# Side-chain requirements for a nanobody against a MoaD/ThiS family protein

The chosen site on this MoaD/ThiS family protein from a Planctomycetaceae bacterium poses a mixed chemical problem. A binder must cover aromatic and aliphatic side chains on the strands while accommodating the polar backbone of neighbouring loops and a helical arginine. All structures and binding effects described here are predictions, and none is an experimental observation.

Target sequence: MLVVNLGSMSHITVEFFGIPRERAGTSCVQIEATTLGQVVEQLAGQFPEFANHCFDDNEISTHCLVAVNAIHFTRDLNWKLAPGDTVQFLSADVGG

Starting nanobody: QVQLVESGGRLVQTGGSLRLSCAASGDTFSIISMGWFRQAPGKEREFVAAIKVSDGRTYYADSVAGRFTISRDNAKNTVALQMNSLKPEDTAIYYCAALALLLDGDMSLYWGQGTQVTVSS

Numbering is sequential along each chain and follows no antibody scheme. Every substitution is in the nanobody, whose three binding loops are CDR1, CDR2 and CDR3.

## Step 1. Ser108Lys

Ser108, in CDR3, has no stable contact with the target. With lysine there, the design is level with the starting nanobody by the score, and the change is not kept. Lysine also finds no partner, which probably explains why the added charge matters so little.

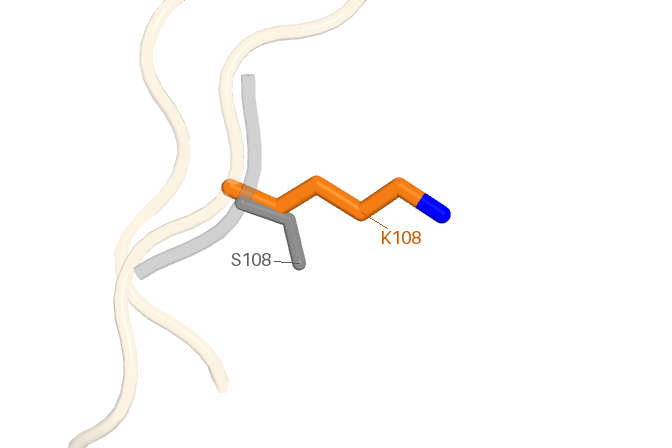
Ser108Lys, with no target residue near enough to draw; close-ups show old side chains in gray, new ones in orange and target residues in blue. Here and below, any dashes link polar atoms that lie close in one sampled model; the discussion ignores those that don't recur across predictions.

## Step 2. Ser33Arg and Arg57Gln

Ser33 in CDR1 hydrogen-bonds to the backbone of target Ala70, while Arg57 in CDR2 grazes target Ile71. The double variant underperforms the starting design in silico and is dropped. It cannot be placed reliably on the target. Arginine may be too long for serine's close approach, though the two effects are not separated.

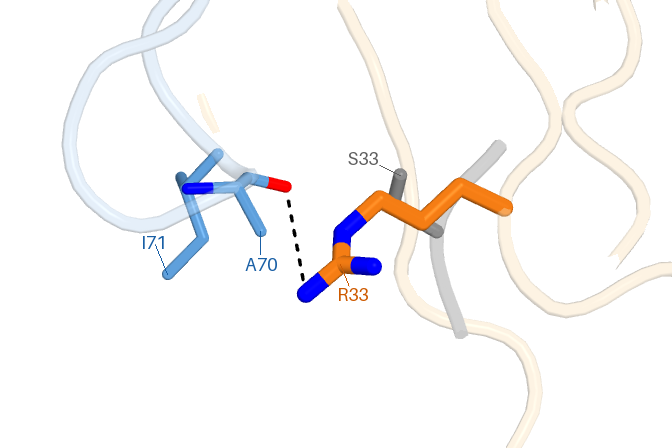
Ser33Arg with target Ala70 and Ile71.

## Step 3. Met107Tyr

Met107 in CDR3 rests against target Phe17. The tyrosine variant is far inferior by the score, so methionine stays. No dependable binding arrangement emerges, perhaps because a broad, rigid ring cannot fit where a flexible chain does.

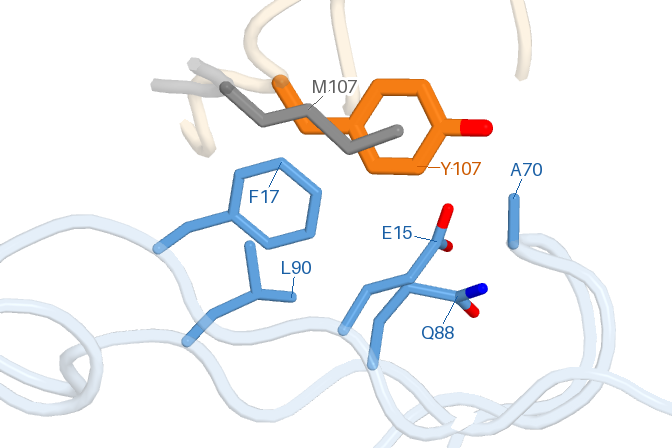
Met107Tyr with target Glu15, Phe17, Ala70, Gln88 and Leu90.

## Step 4. Arg57Ile and Leu99Asn

Arg57 only brushes target Ile71, and Leu99 in CDR3 lies against target Ala70. Replacing both gives a design that greatly underperforms in silico and is discarded. Its position on the target is uncertain. Putting a polar amide in place of a hydrophobic contact is a plausible cost, but isoleucine may also contribute.

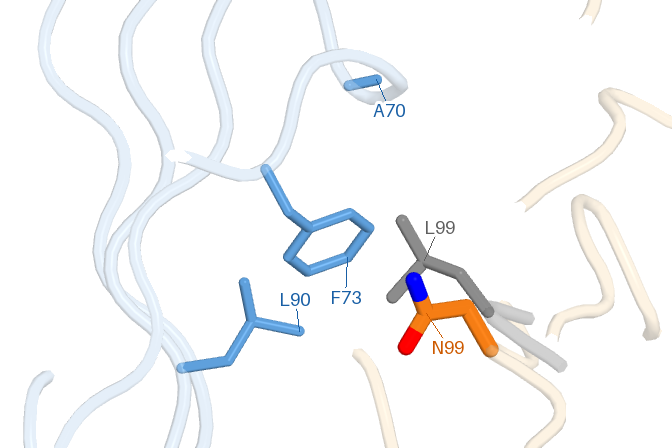
Leu99Asn with target Ala70, Phe73 and Leu90.

## Step 5. Leu103Ser and Met107Thr

Both positions are in CDR3, where Leu103 has no lasting target contact and Met107 touches target Phe17. This pair is superior by the score and becomes the best design so far.

Thr107 keeps the Phe17 contact, and Ser103 stays clear of the target. Nanobody Ala50 now meets target Phe73, and nanobody Leu109 meets target Leu90. Nanobody Asp106 loses its hydrogen bond to the backbone of target Gly18 and its packing against target Arg21, although their salt bridge survives. A compact residue at 107 may let the loop settle differently, but neither substitution can be credited alone.

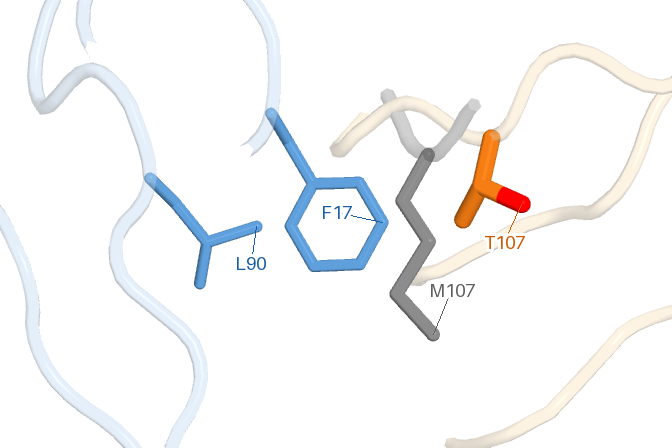
Met107Thr with target Phe17 and Leu90.

## Step 6. Ser54Asp and Arg57Leu

In CDR2, Ser54 makes no steady target contact and Arg57 skims target Ile71. The variant outperforms the best design so far in silico, and both substitutions are carried forward. Asp54 has no target partner, while Leu57 lightly touches target Ile71 and His72. Leucine may suit this partly nonpolar edge, but such faint contacts do not explain the gain or show which change supplies it.

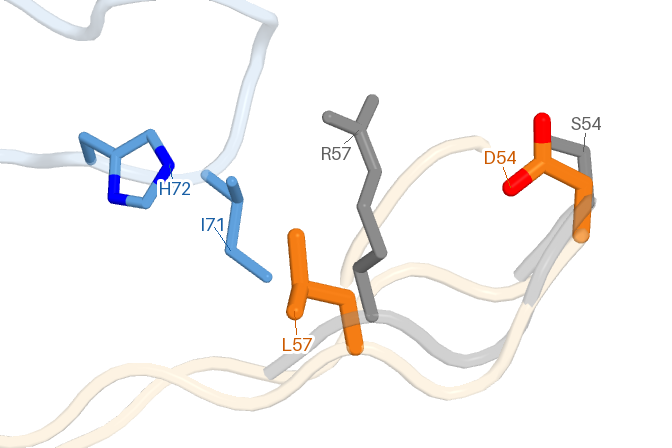
Arg57Leu and Ser54Asp with target Ile71 and His72.

## Step 7. Lys52Glu and Tyr59Thr

Within CDR2, Lys52 lies along target Ala70 and Ile71, and Tyr59 covers target Ile71, His72 and Trp79. By the score the pair is far inferior, and it is set aside. No reliable complex is predicted. Threonine probably cannot span the surface that the ring covers, and glutamate may be unwelcome near backbone carbonyls; either could be responsible.

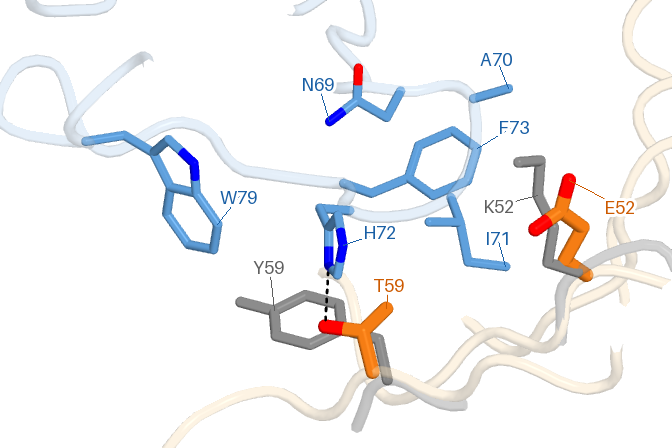
Tyr59Thr and Lys52Glu with target Asn69, Ala70, Ile71, His72, Phe73 and Trp79.

## Step 8. Lys52Arg

This substitution keeps the positive charge of Lys52, which touches target Ala70 and Ile71. In silico, arginine outperforms lysine, giving a new best design so far. Arg52 gives up the Ala70 contact, retains Ile71 and hydrogen-bonds to the backbone of target Asn69. The likely advantage is that its aliphatic stem lies on the isoleucine while its guanidinium group reaches a backbone carbonyl.

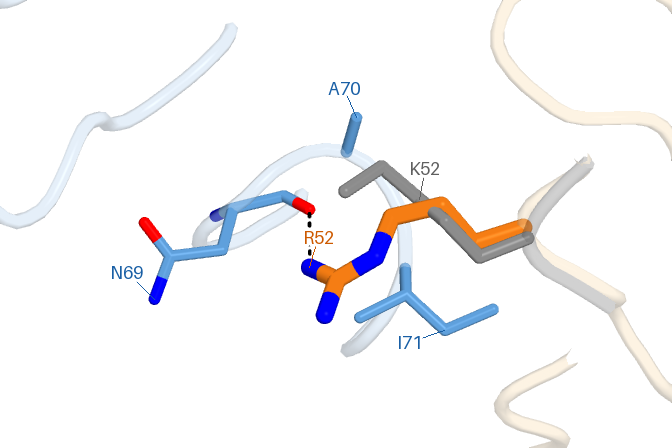
Lys52Arg with target Asn69, Ala70 and Ile71.

## Step 9. Ser33His

Histidine replaces the CDR1 serine that hydrogen-bonds to the backbone of target Ala70. The result is far inferior by the score and is not retained. The variant has no well-defined placement. Although imidazole can form hydrogen bonds, it probably needs more room than this position offers.

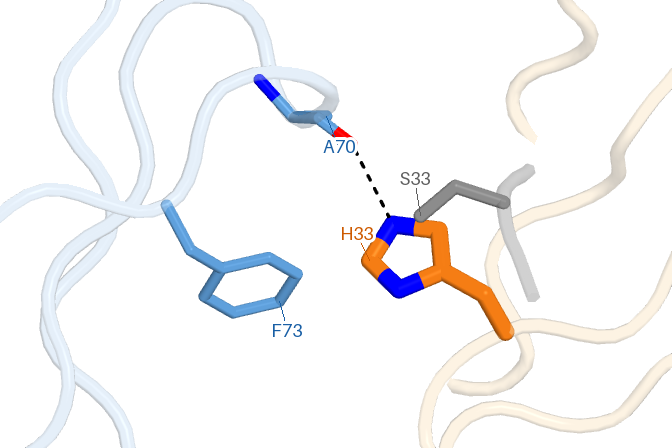
Ser33His with target Ala70 and Phe73.

## Step 10. Phe29Ser

Phe29 in CDR1 has no consistent contact with the target. The serine variant underperforms in silico, so phenylalanine remains. Ser29 is likewise out of contact, while nanobody Ile32 and Leu99 both gain contact with target Ala70. These additions do not explain the decline; the ring may support the shape of CDR1 from within the nanobody.

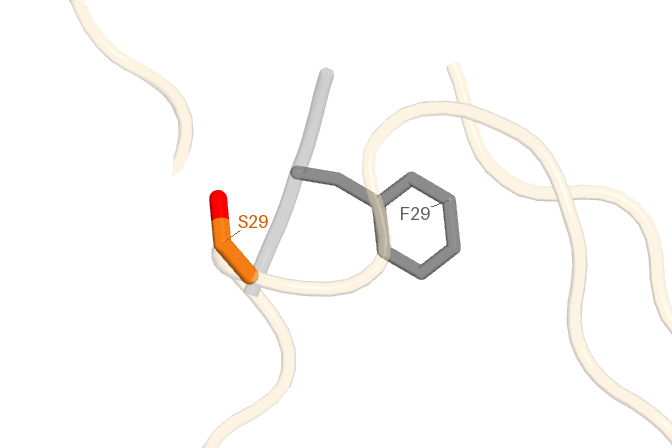
Phe29Ser, with no target residue near enough to draw.

## Step 11. Thr58Ile and Thr107Leu

Thr58 in CDR2 has no regular target partner, whereas Thr107 in CDR3 touches target Phe17. Together the substitutions underperform by a wide margin in silico, and neither is kept.

Ile58 makes no steady contact, but Leu107 reaches target Phe17 and Leu90, and the nanobody shifts. Its Leu99 gains target Ala70, while its Leu109 loses Leu90 and its framework Phe37 loses target Leu65. Leucine may displace existing packing, though a role for Ile58 cannot be excluded.

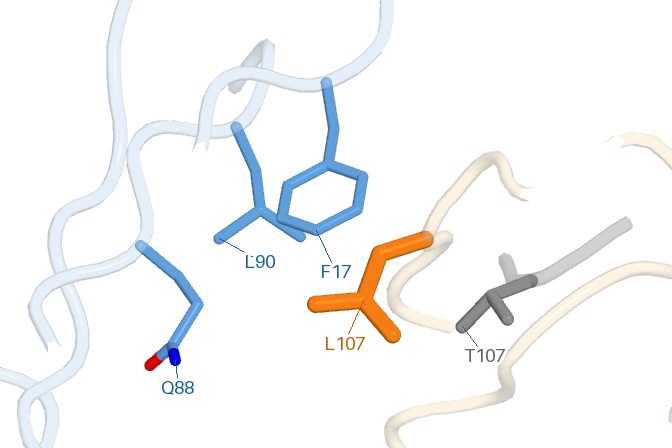
Thr107Leu with target Phe17, Gln88 and Leu90, the old binder laid onto the new pose.

## Step 12. Arg52Tyr

Arg52 hydrogen-bonds to the backbone of target Asn69 and leans on target Ile71. Tyrosine proves far inferior by the score, and arginine stays. The variant cannot be positioned with confidence. A rigid, neutral ring probably fails to follow the path available to the flexible, cationic lysine and arginine.

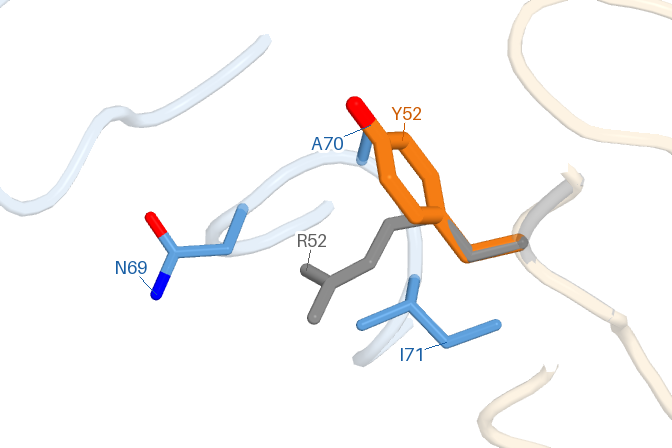
Arg52Tyr with target Asn69, Ala70 and Ile71, the variant laid onto the earlier design's pose.

## Step 13. Ser33Asn

An amide replaces the hydroxyl of Ser33, the residue bonded to the backbone of target Ala70. This design greatly underperforms in silico and is discarded. Asn33 still makes a hydrogen bond to that backbone, so the contacts do not account for the loss. Even modest extra bulk may strain the fit here.

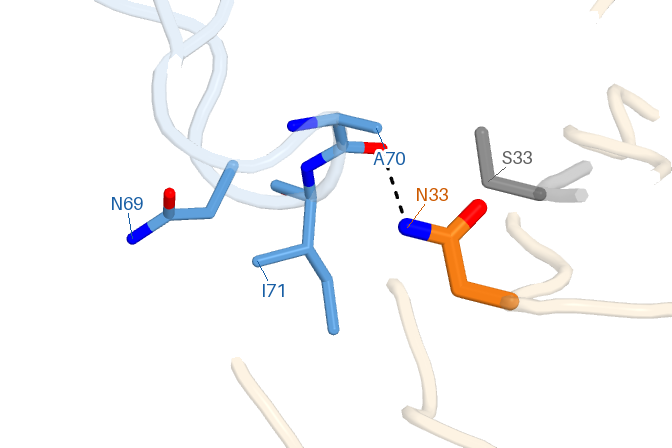
Ser33Asn with target Asn69, Ala70 and Ile71.

## Step 14. Ser33Lys and Thr107Val

Ser33 engages the backbone of target Ala70, and Thr107 sits against target Phe17. The score places this variant far below the best design so far, which stands. No credible binding arrangement is found. Valine is close to threonine in size, and other enlargements at 33 also fare poorly, so lysine is the likelier cause, though losing the threonine hydroxyl could matter.

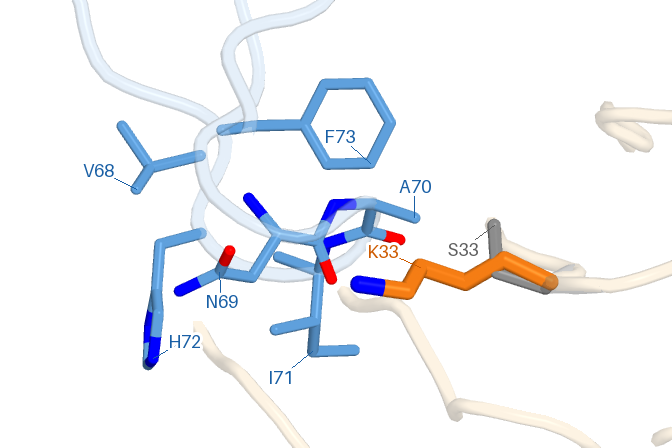
Ser33Lys with target Val68, Asn69, Ala70, Ile71, His72 and Phe73, the variant laid onto the earlier design's pose.

## Step 15. Thr107Leu and Ser108Lys

Of these CDR3 neighbours, Thr107 contacts target Phe17 and Ser108 has no steady partner. The combination is inferior by the score and is not adopted.

Leu107 again touches target Phe17 and Leu90, while Lys108 remains unpaired. Nanobody Leu99 gains target Ala70 and Leu90, and nanobody Asp106 gains Phe17. However, nanobody Phe37, Leu57 and Leu109 lose target Leu65, Ile71 and Leu90, respectively. Since Ser108Lys alone is neutral in the starting design, and two of these losses also occur in step 11, Leu107 is the probable source.

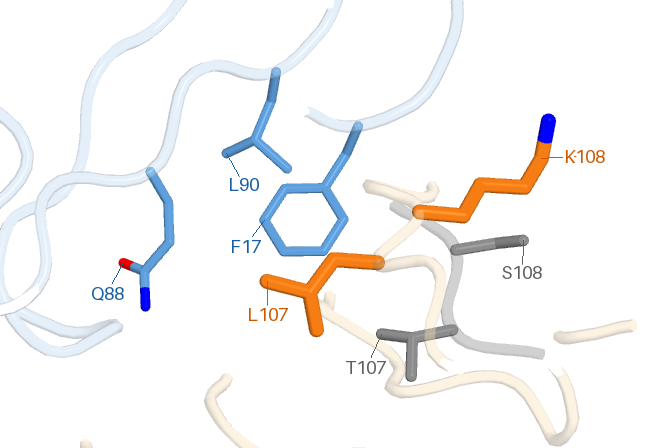
Thr107Leu and Ser108Lys with target Phe17, Gln88 and Leu90, the old binder laid onto the new pose.

## Step 16. Ala50Ile and Arg52His

In CDR2, Ala50 abuts target Phe73, while Arg52 engages target Ile71 and the Asn69 backbone. The variant underperforms severely in silico and is dropped. Its placement is unresolved. Isoleucine may crowd Phe73, and histidine lacks arginine's reach, but their contributions cannot be separated.

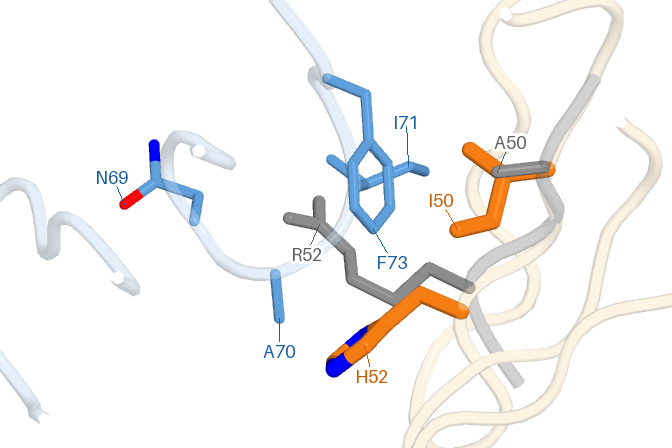
Arg52His and Ala50Ile with target Asn69, Ala70, Ile71 and Phe73.

## The resulting design and what the site favors

The best design overall comes from step 8 and carries Lys52Arg, Ser54Asp, Arg57Leu, Leu103Ser and Met107Thr. It is far superior to the start by the score, although its predicted interface is only moderately confident.

Final nanobody: QVQLVESGGRLVQTGGSLRLSCAASGDTFSIISMGWFRQAPGKEREFVAAIRVDDGLTYYADSVAGRFTISRDNAKNTVALQMNSLKPEDTAIYYCAALALLSDGDTSLYWGQGTQVTVSS

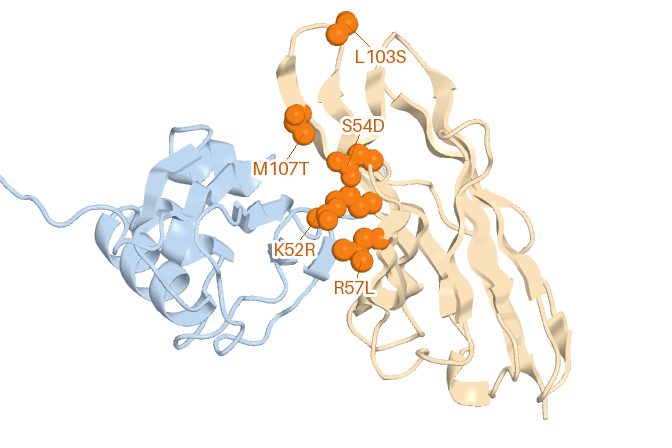
The whole final complex, with the target pale blue, the nanobody pale orange and side chains that differ from the start as orange spheres.

The modelled interface rests partly on framework residues that no step varies. Nanobody Phe37, Phe47 and Trp111 cover target Leu65, Phe73 and Val94, while nanobody Glu44 and Arg45 touch target Thr62 and Val94.

At the target loop around Asn69 and Ala70, the predictions favor a small serine at nanobody position 33 and a long, hydrogen-bond-donating arginine at 52. Beside it, the preferred design has compact Ala50 against target Phe73, Leu57 against target Ile71, and aromatic Tyr59 across target Ile71, His72 and Trp79, although these three positions are varied only in pairs. In CDR3, it places Leu99 and a compact Thr107 on target Phe17, Leu109 on target Leu90, and acidic Asp106 opposite target Arg21.

The predictions argue against enlarging position 33, placing rings at 52, using tyrosine or leucine at 107, and replacing Phe29 with serine. They also disfavor new contacts that come at the expense of established packing on target Leu65 and Leu90.